# Editing a minibinder against Immunity protein 22

The binder covers a surface of Immunity protein 22, from Oceanospirillales, where a short helix runs into a strand flanked by loops. Acidic side chains lie there among aromatic and other nonpolar groups.

Target sequence: MNFEKEGIVSVWYSTADYASIPDSYFEEDEQGLDQWAKNYQIISYDPENMETNGCETGCAPTKDIIGPCSWSGSYGEAVIKKIEKIGDKKISWLILLFDFEYRAKKTHIFQDEYVNFVGCFPFDIDANQLD

Starting binder, 94 residues: EMPDKFLLKLDLERLYRRLERAKAAGEFASEEDYKEEAAQFLVRAARRILGNSGAAGLRFLEQNRDVFEEVFGEEIVERTLRNLRELREEEARQ

The predicted pose of the binder on its target:
Amino acid sequence: MNFEKEGIVSVWYSTADYASIPDSYFEEDEQGLDQWAKNYQIISYDPENMETNGCETGCAPTKDIIGPCSWSGSYGEAVIKKIEKIGDKKISWLILLFDFEYRAKKTHIFQDEYVNFVGCFPFDIDANQLD
Amino acid sequence: EMPDKFLLKLDLERLYRRLERAKAAGEFASEEDYKEEAAQFLVRAARRILGNSGAAGLRFLEQNRDVFEEVFGEEIVERTLRNLRELREEEARQ
Repeated sequence: MNFEKEGIVSVWYSTADYASIPDSYFEEDEQGLDQWAKNYQIISYDPENMETNGCETGCAPTKDIIGPCSWSGSYGEAVIKKIEKIGDKKISWLILLFDFEYRAKKTHIFQDEYVNFVGCFPFDIDANQLD
Repeated sequence: EMPDKFLLKLDLERLYRRLERAKAAGEFASEEDYKEEAAQFLVRAARRILGNSGAAGLRFLEQNRDVFEEVFGEEIVERTLRNLRELREEEARQ
């Protein structure tokens, strides 16, 4: 099932040190899908719409990780609050997938071994980064 | 080592692999078409991070030129820089 949806960003985060995650987690198959995509039943996405940021090791306040991300003034505060509700004030790294609506209510998949789904948020391509 | 450059490299490698898969599938009429499409992807990627303008894209690419060249090579990056400079000039006329 294709989750493409203009104007929506889907967000995942991890508290696991990026450097400690096995290389096999990030290895892509012939369709361009790595283990993250397969775990979340994502059968296709546009890599141009993916943005990651974070620390290779350790954690930092969520605002420091999401603030430099594209258009984060329009969605970053909502993401920070949702991650705190999930239970974390600091994260190691995150994944943003723009123009994409991951349907967790259909897949029933909210986490894998390393990465947690946060939610879907509207974003504004005219927004500045979150200060 | 800065975490942002490490994760930028991973993002760029995903884009590169997508383009290489499309090339292997015969989706480009020539090597020149492939290089131009790759440069256009980099224009969009570089612009997005700092404010969606030619000036912002140029700043981002220049600040991270080493990572872009490591993944895509000097020729595609030079094309990208040329395209970003042209975009900045067009924006300045408006």

At the start, the binder's first helix lay along target Y18, E28 and the stretch from D46 to E56, while its second helix met target E48, E51, S70 and W71. All structures and binding outcomes here were computed, not measured.

## 1. L7V

L7V was predicted to weaken binding greatly. In the binder's first helix, L7 had rested against target Y18, N53 and G54, but the valine variant could not be placed reliably. Valine is shorter and probably could not reach across this patch.

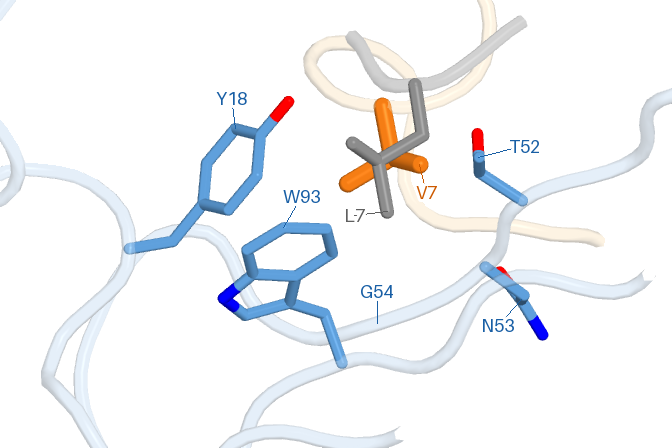
Binder edit L7V, with the old side chain gray, the new one orange, and target residues including Y18, N53 and G54 blue. These views use one predicted model apiece and draw its polar contacts as dashes; some don't hold up in repeat predictions, and the text doesn't count them.

## 2. R14Y+R21P

Together, R14Y+R21P were expected to reduce affinity sharply. In the first helix, R14 had lain against target M50 and R21 had formed a salt bridge with target E28. No dependable complex emerged. Proline removes that charge and can distort a helix, but either edit could have been responsible.

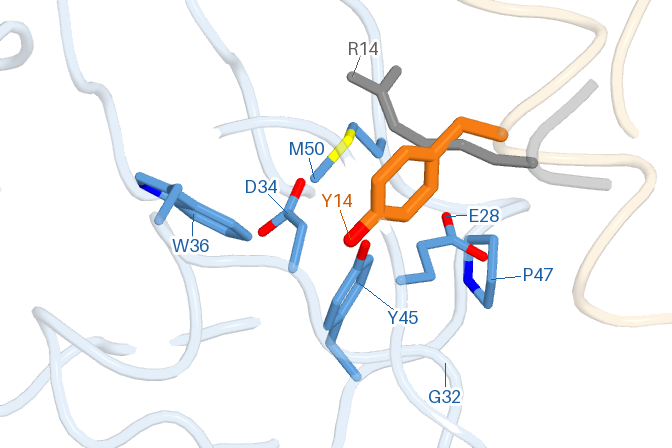
R14Y, overlaid on the earlier pose, near target E28, P47 and M50.

## 3. R14E

R14E was predicted to impair binding severely, and the binder's position became uncertain. Glutamate offers less chain to lay against target M50, and its negative charge may be unwelcome near target E28.

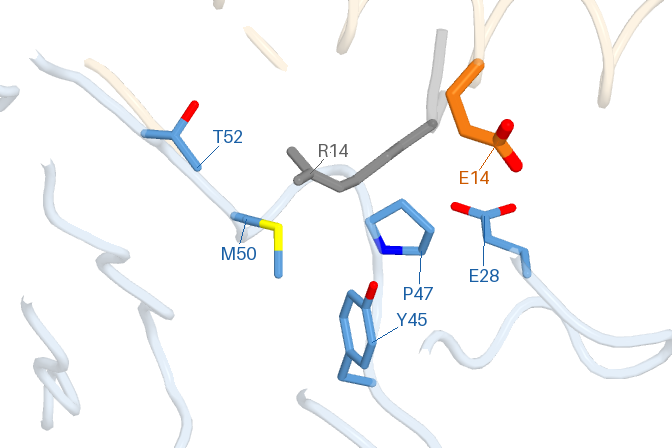
R14E beside target E28, P47 and M50.

## 4. D4L

Predicted binding was essentially unchanged by D4L. Binder D4, in a loop, only grazed target N53 and G54, and leucine just brushed N53. With so little contact, a hydrophobic side chain apparently had nothing to add. The edit was not kept.

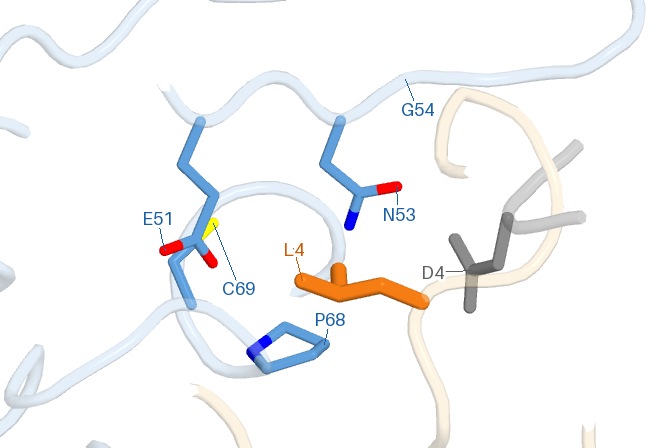
D4L near target N53 and G54.

## 5. R14H

With R14H, expected affinity fell steeply. The model gave no trustworthy arrangement of the two proteins. Histidine's compact, mostly neutral ring probably replaces neither arginine's reach toward target M50 nor its charge.

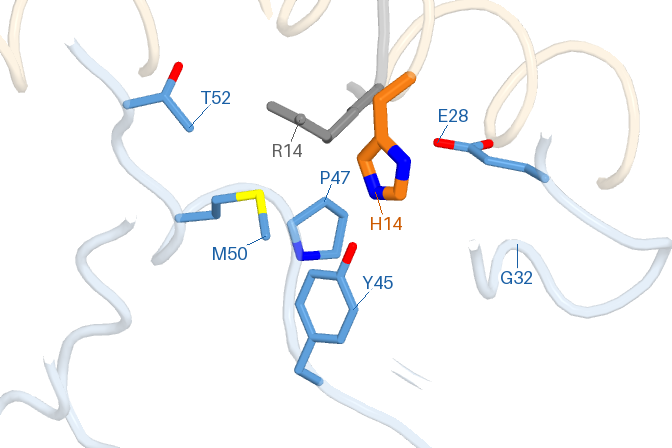
R14H among target Y45, P47 and M50.

## 6. R48Y

R48Y was predicted to make binding much weaker. From the second helix, R48 had formed a salt bridge with target E51, hydrogen-bonded to the backbone of target E48 and leaned on target S70 and W71. Its own backbone also bonded to S70. The variant had no convincing placement, plausibly because a rigid, uncharged ring cannot reproduce this network.

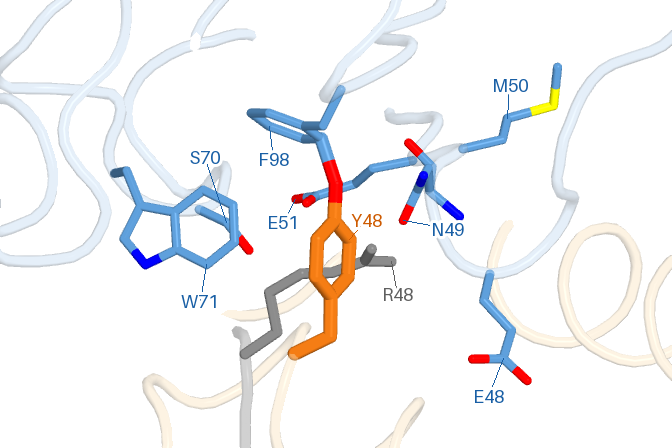
R48Y with target E48, E51, S70 and W71.

## 7. R48N

A large loss of affinity was predicted for R48N, with no settled binding geometry. Asparagine can donate hydrogen bonds, but it is neutral and likely too short to link target E51 with the backbone of target E48.

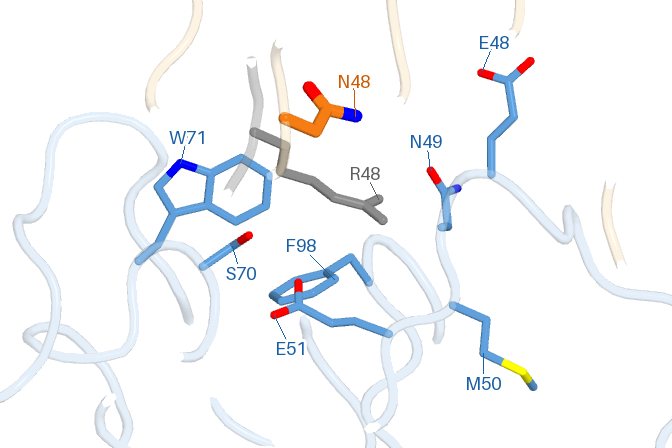
R48N facing target E48, E51 and W71.

## 8. R44S

R44S was expected to reduce affinity drastically. Binder R44, in the second helix, had formed a salt bridge with target E48, which serine cannot do. Because the variant could not be positioned with confidence, the contacts do not establish whether that loss was the cause.

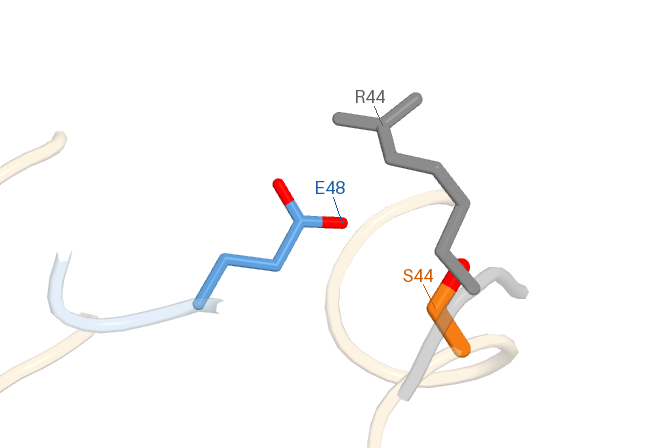
R44S opposite target E48.

## 9. R48F

R48F was predicted to impair binding heavily, and no credible complex formed in the model. Phenylalanine could in principle lie against target W71, but it has neither charge nor side-chain hydrogen bonds. Nonpolar bulk alone seems insufficient here.

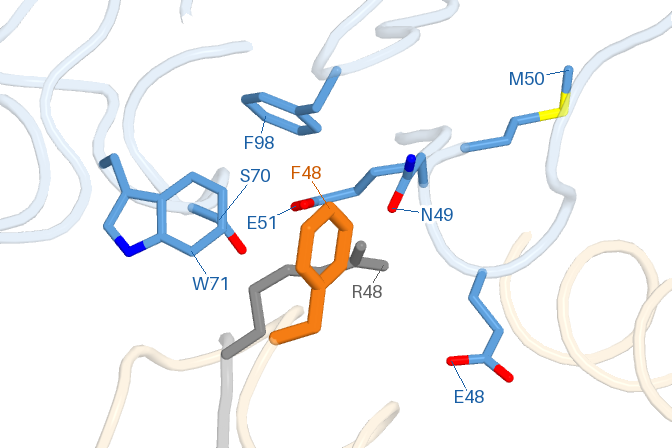
R48F near target E51, S70 and W71.

## 10. R14V+R21F

For R14V+R21F, modelled binding was far weaker and the binder's placement doubtful. The pair removed two positive charges from the first helix, replacing the arginines that met target M50 and E28. This variant could not separate their effects.

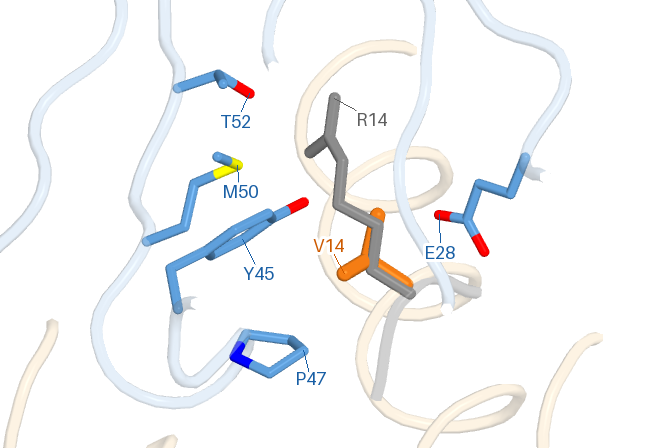
R14V, superimposed on the earlier pose, with target E28, P47 and M50.

## 11. R18P

R18P was predicted to weaken binding profoundly. Binder R18 had formed a salt bridge with target D46 and rested on target P47, whereas the variant gave no reliable interface. Proline cannot make that bridge and may also disrupt the first helix. The starting design remained the running best.

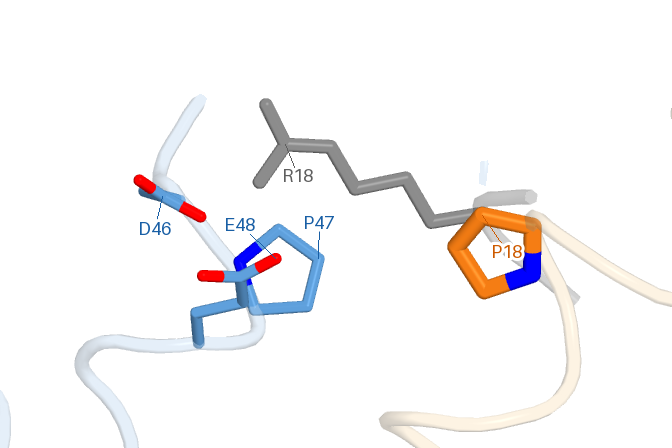
R18P beside target D46, P47 and E48.

## 12. I49Y

I49Y was predicted to improve binding. In the loop after the second helix, I49 had only skimmed target E51, P68, S70 and Q129. Tyrosine settled against E51 and hydrogen-bonded through its own backbone to Q129. The larger side chain probably firmed up a loose contact, although binder F6 and L10 lost touch with target E56 and Y18, respectively. This variant became the running best.

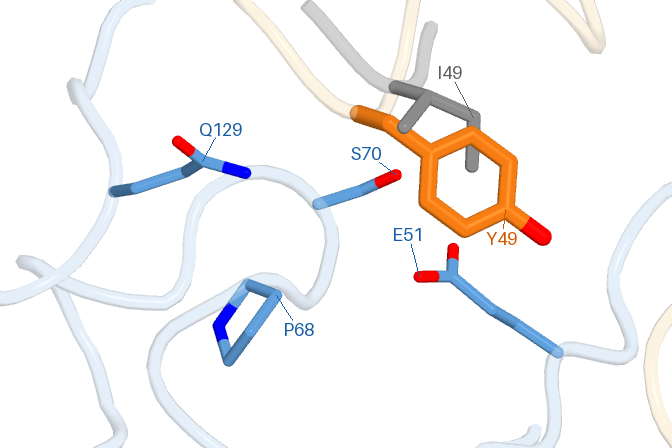
I49Y with target E51, P68, S70 and Q129.

## 13. R14V

Added to the I49Y design, R14V was expected to reduce affinity greatly. The complex could no longer be modelled with confidence, and the edit was dropped. Valine thus lowered predicted binding even without R21F, perhaps because it falls short of target M50, lacks charge and suits helices poorly.

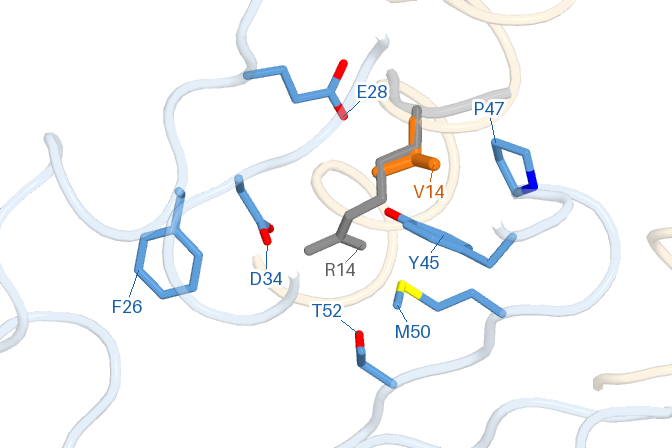
R14V, laid onto the earlier pose, near target E28, P47 and M50.

## 14. E1N+F41V

E1N+F41V was predicted to strengthen binding greatly. At the binder's N-terminus, E1 had made no lasting contact, while N1 hydrogen-bonded through its backbone to target Q129. In the second helix, V41 lay against target E48, as F41 had done.

Elsewhere, binder D4 came to rest on target Y18 and binder N52 gained a hydrogen bond to target W71, while binder R48 lost its backbone bond to target S70. Removing a negative charge near an acidic surface may have helped, as may a smaller residue at position 41, but neither edit was tested alone. Both joined I49Y in the running best.

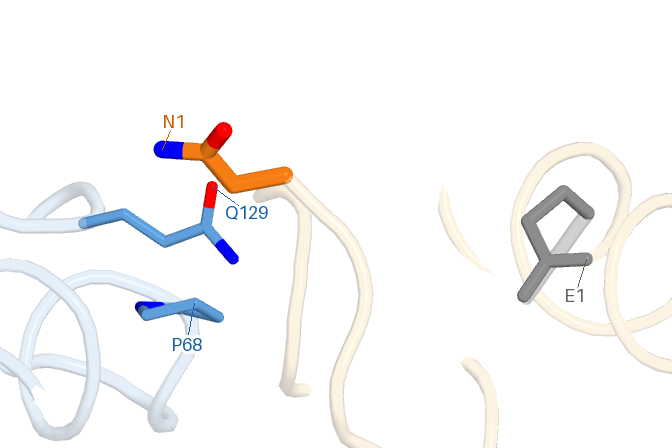
E1N, with the old binder laid onto the new pose, near target P68 and Q129.

## 15. L7F

L7F was expected to enhance affinity. In the running best, L7 had touched target Y18, T52, N53 and G54, with a backbone hydrogen bond to T52. Phenylalanine lacked that bond but kept the packing and extended it to target C55 and W93, suggesting that the ring fills the patch better.

Binder F6 and L10 regained their contacts with target E56 and Y18, and binder R14 reached target P47. Binder D4 lost its packing and hydrogen bond with target Y18. L7F was carried forward.

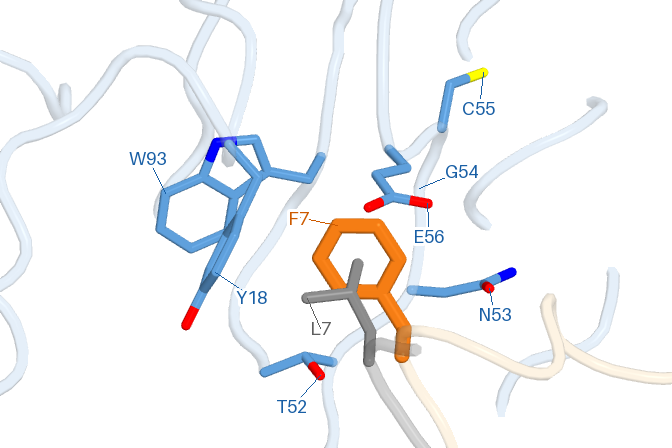
L7F among target Y18, T52, C55 and W93.

## 16. R44E

R44E left predicted binding about the same. The salt bridge to target E48 disappeared and glutamate found no stable partner, but binder R18 gained packing against E48. The bridge therefore seemed dispensable in this design. R44S had been tested in the starting design, and the contacts do not explain why it fared so differently. R44 was retained.

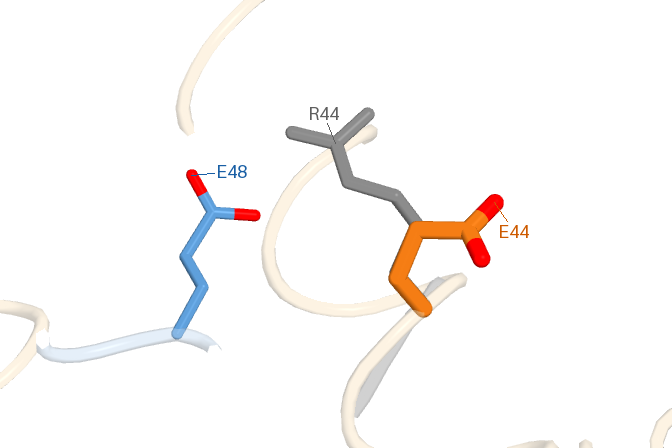
R44E opposite target E48.

## What the predictions favor

The best design overall was E1N+L7F+F41V+I49Y, with a confidently modelled interface and much stronger predicted binding than the start.

Final sequence: NMPDKFFLKLDLERLYRRLERAKAAGEFASEEDYKEEAAQVLVRAARRYLGNSGAAGLRFLEQNRDVFEEVFGEEIVERTLRNLRELREEEARQ

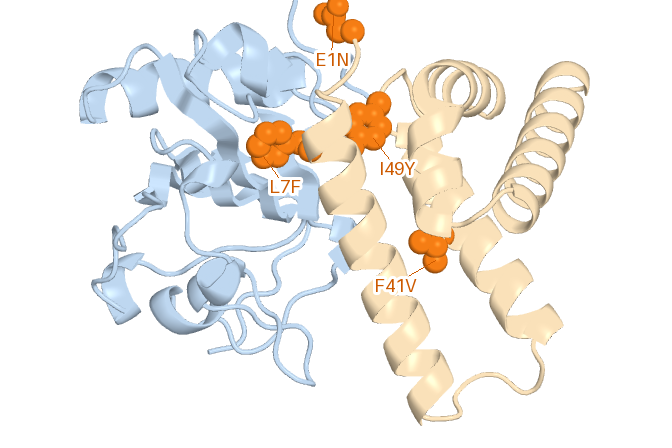
The final complex, with the target pale blue, the binder pale orange and side chains that differ from the start as orange spheres.

The predictions favor a large hydrophobic side chain at binder position 7, where phenylalanine spanned target Y18 to W93, and tyrosine at position 49 against target E51. They also favor N1 and V41, though only their combination was assessed.

Arginine was preferred over every replacement tried at position 14, against target P47 and M50, and at position 48, against target E48, E51 and W71. Binder R18 paired with target D46 and E48, and binder R21 with target E28, but the evidence for keeping them rests on proline or double edits. Binder D11 and R17, which engaged target T52 and E28, were never varied.

The predictions argue against shortening position 7, replacing R14 or R48, and putting proline in the first helix. Position 4 tolerated leucine without benefit, while changes at position 44 are best judged in the design that will carry them.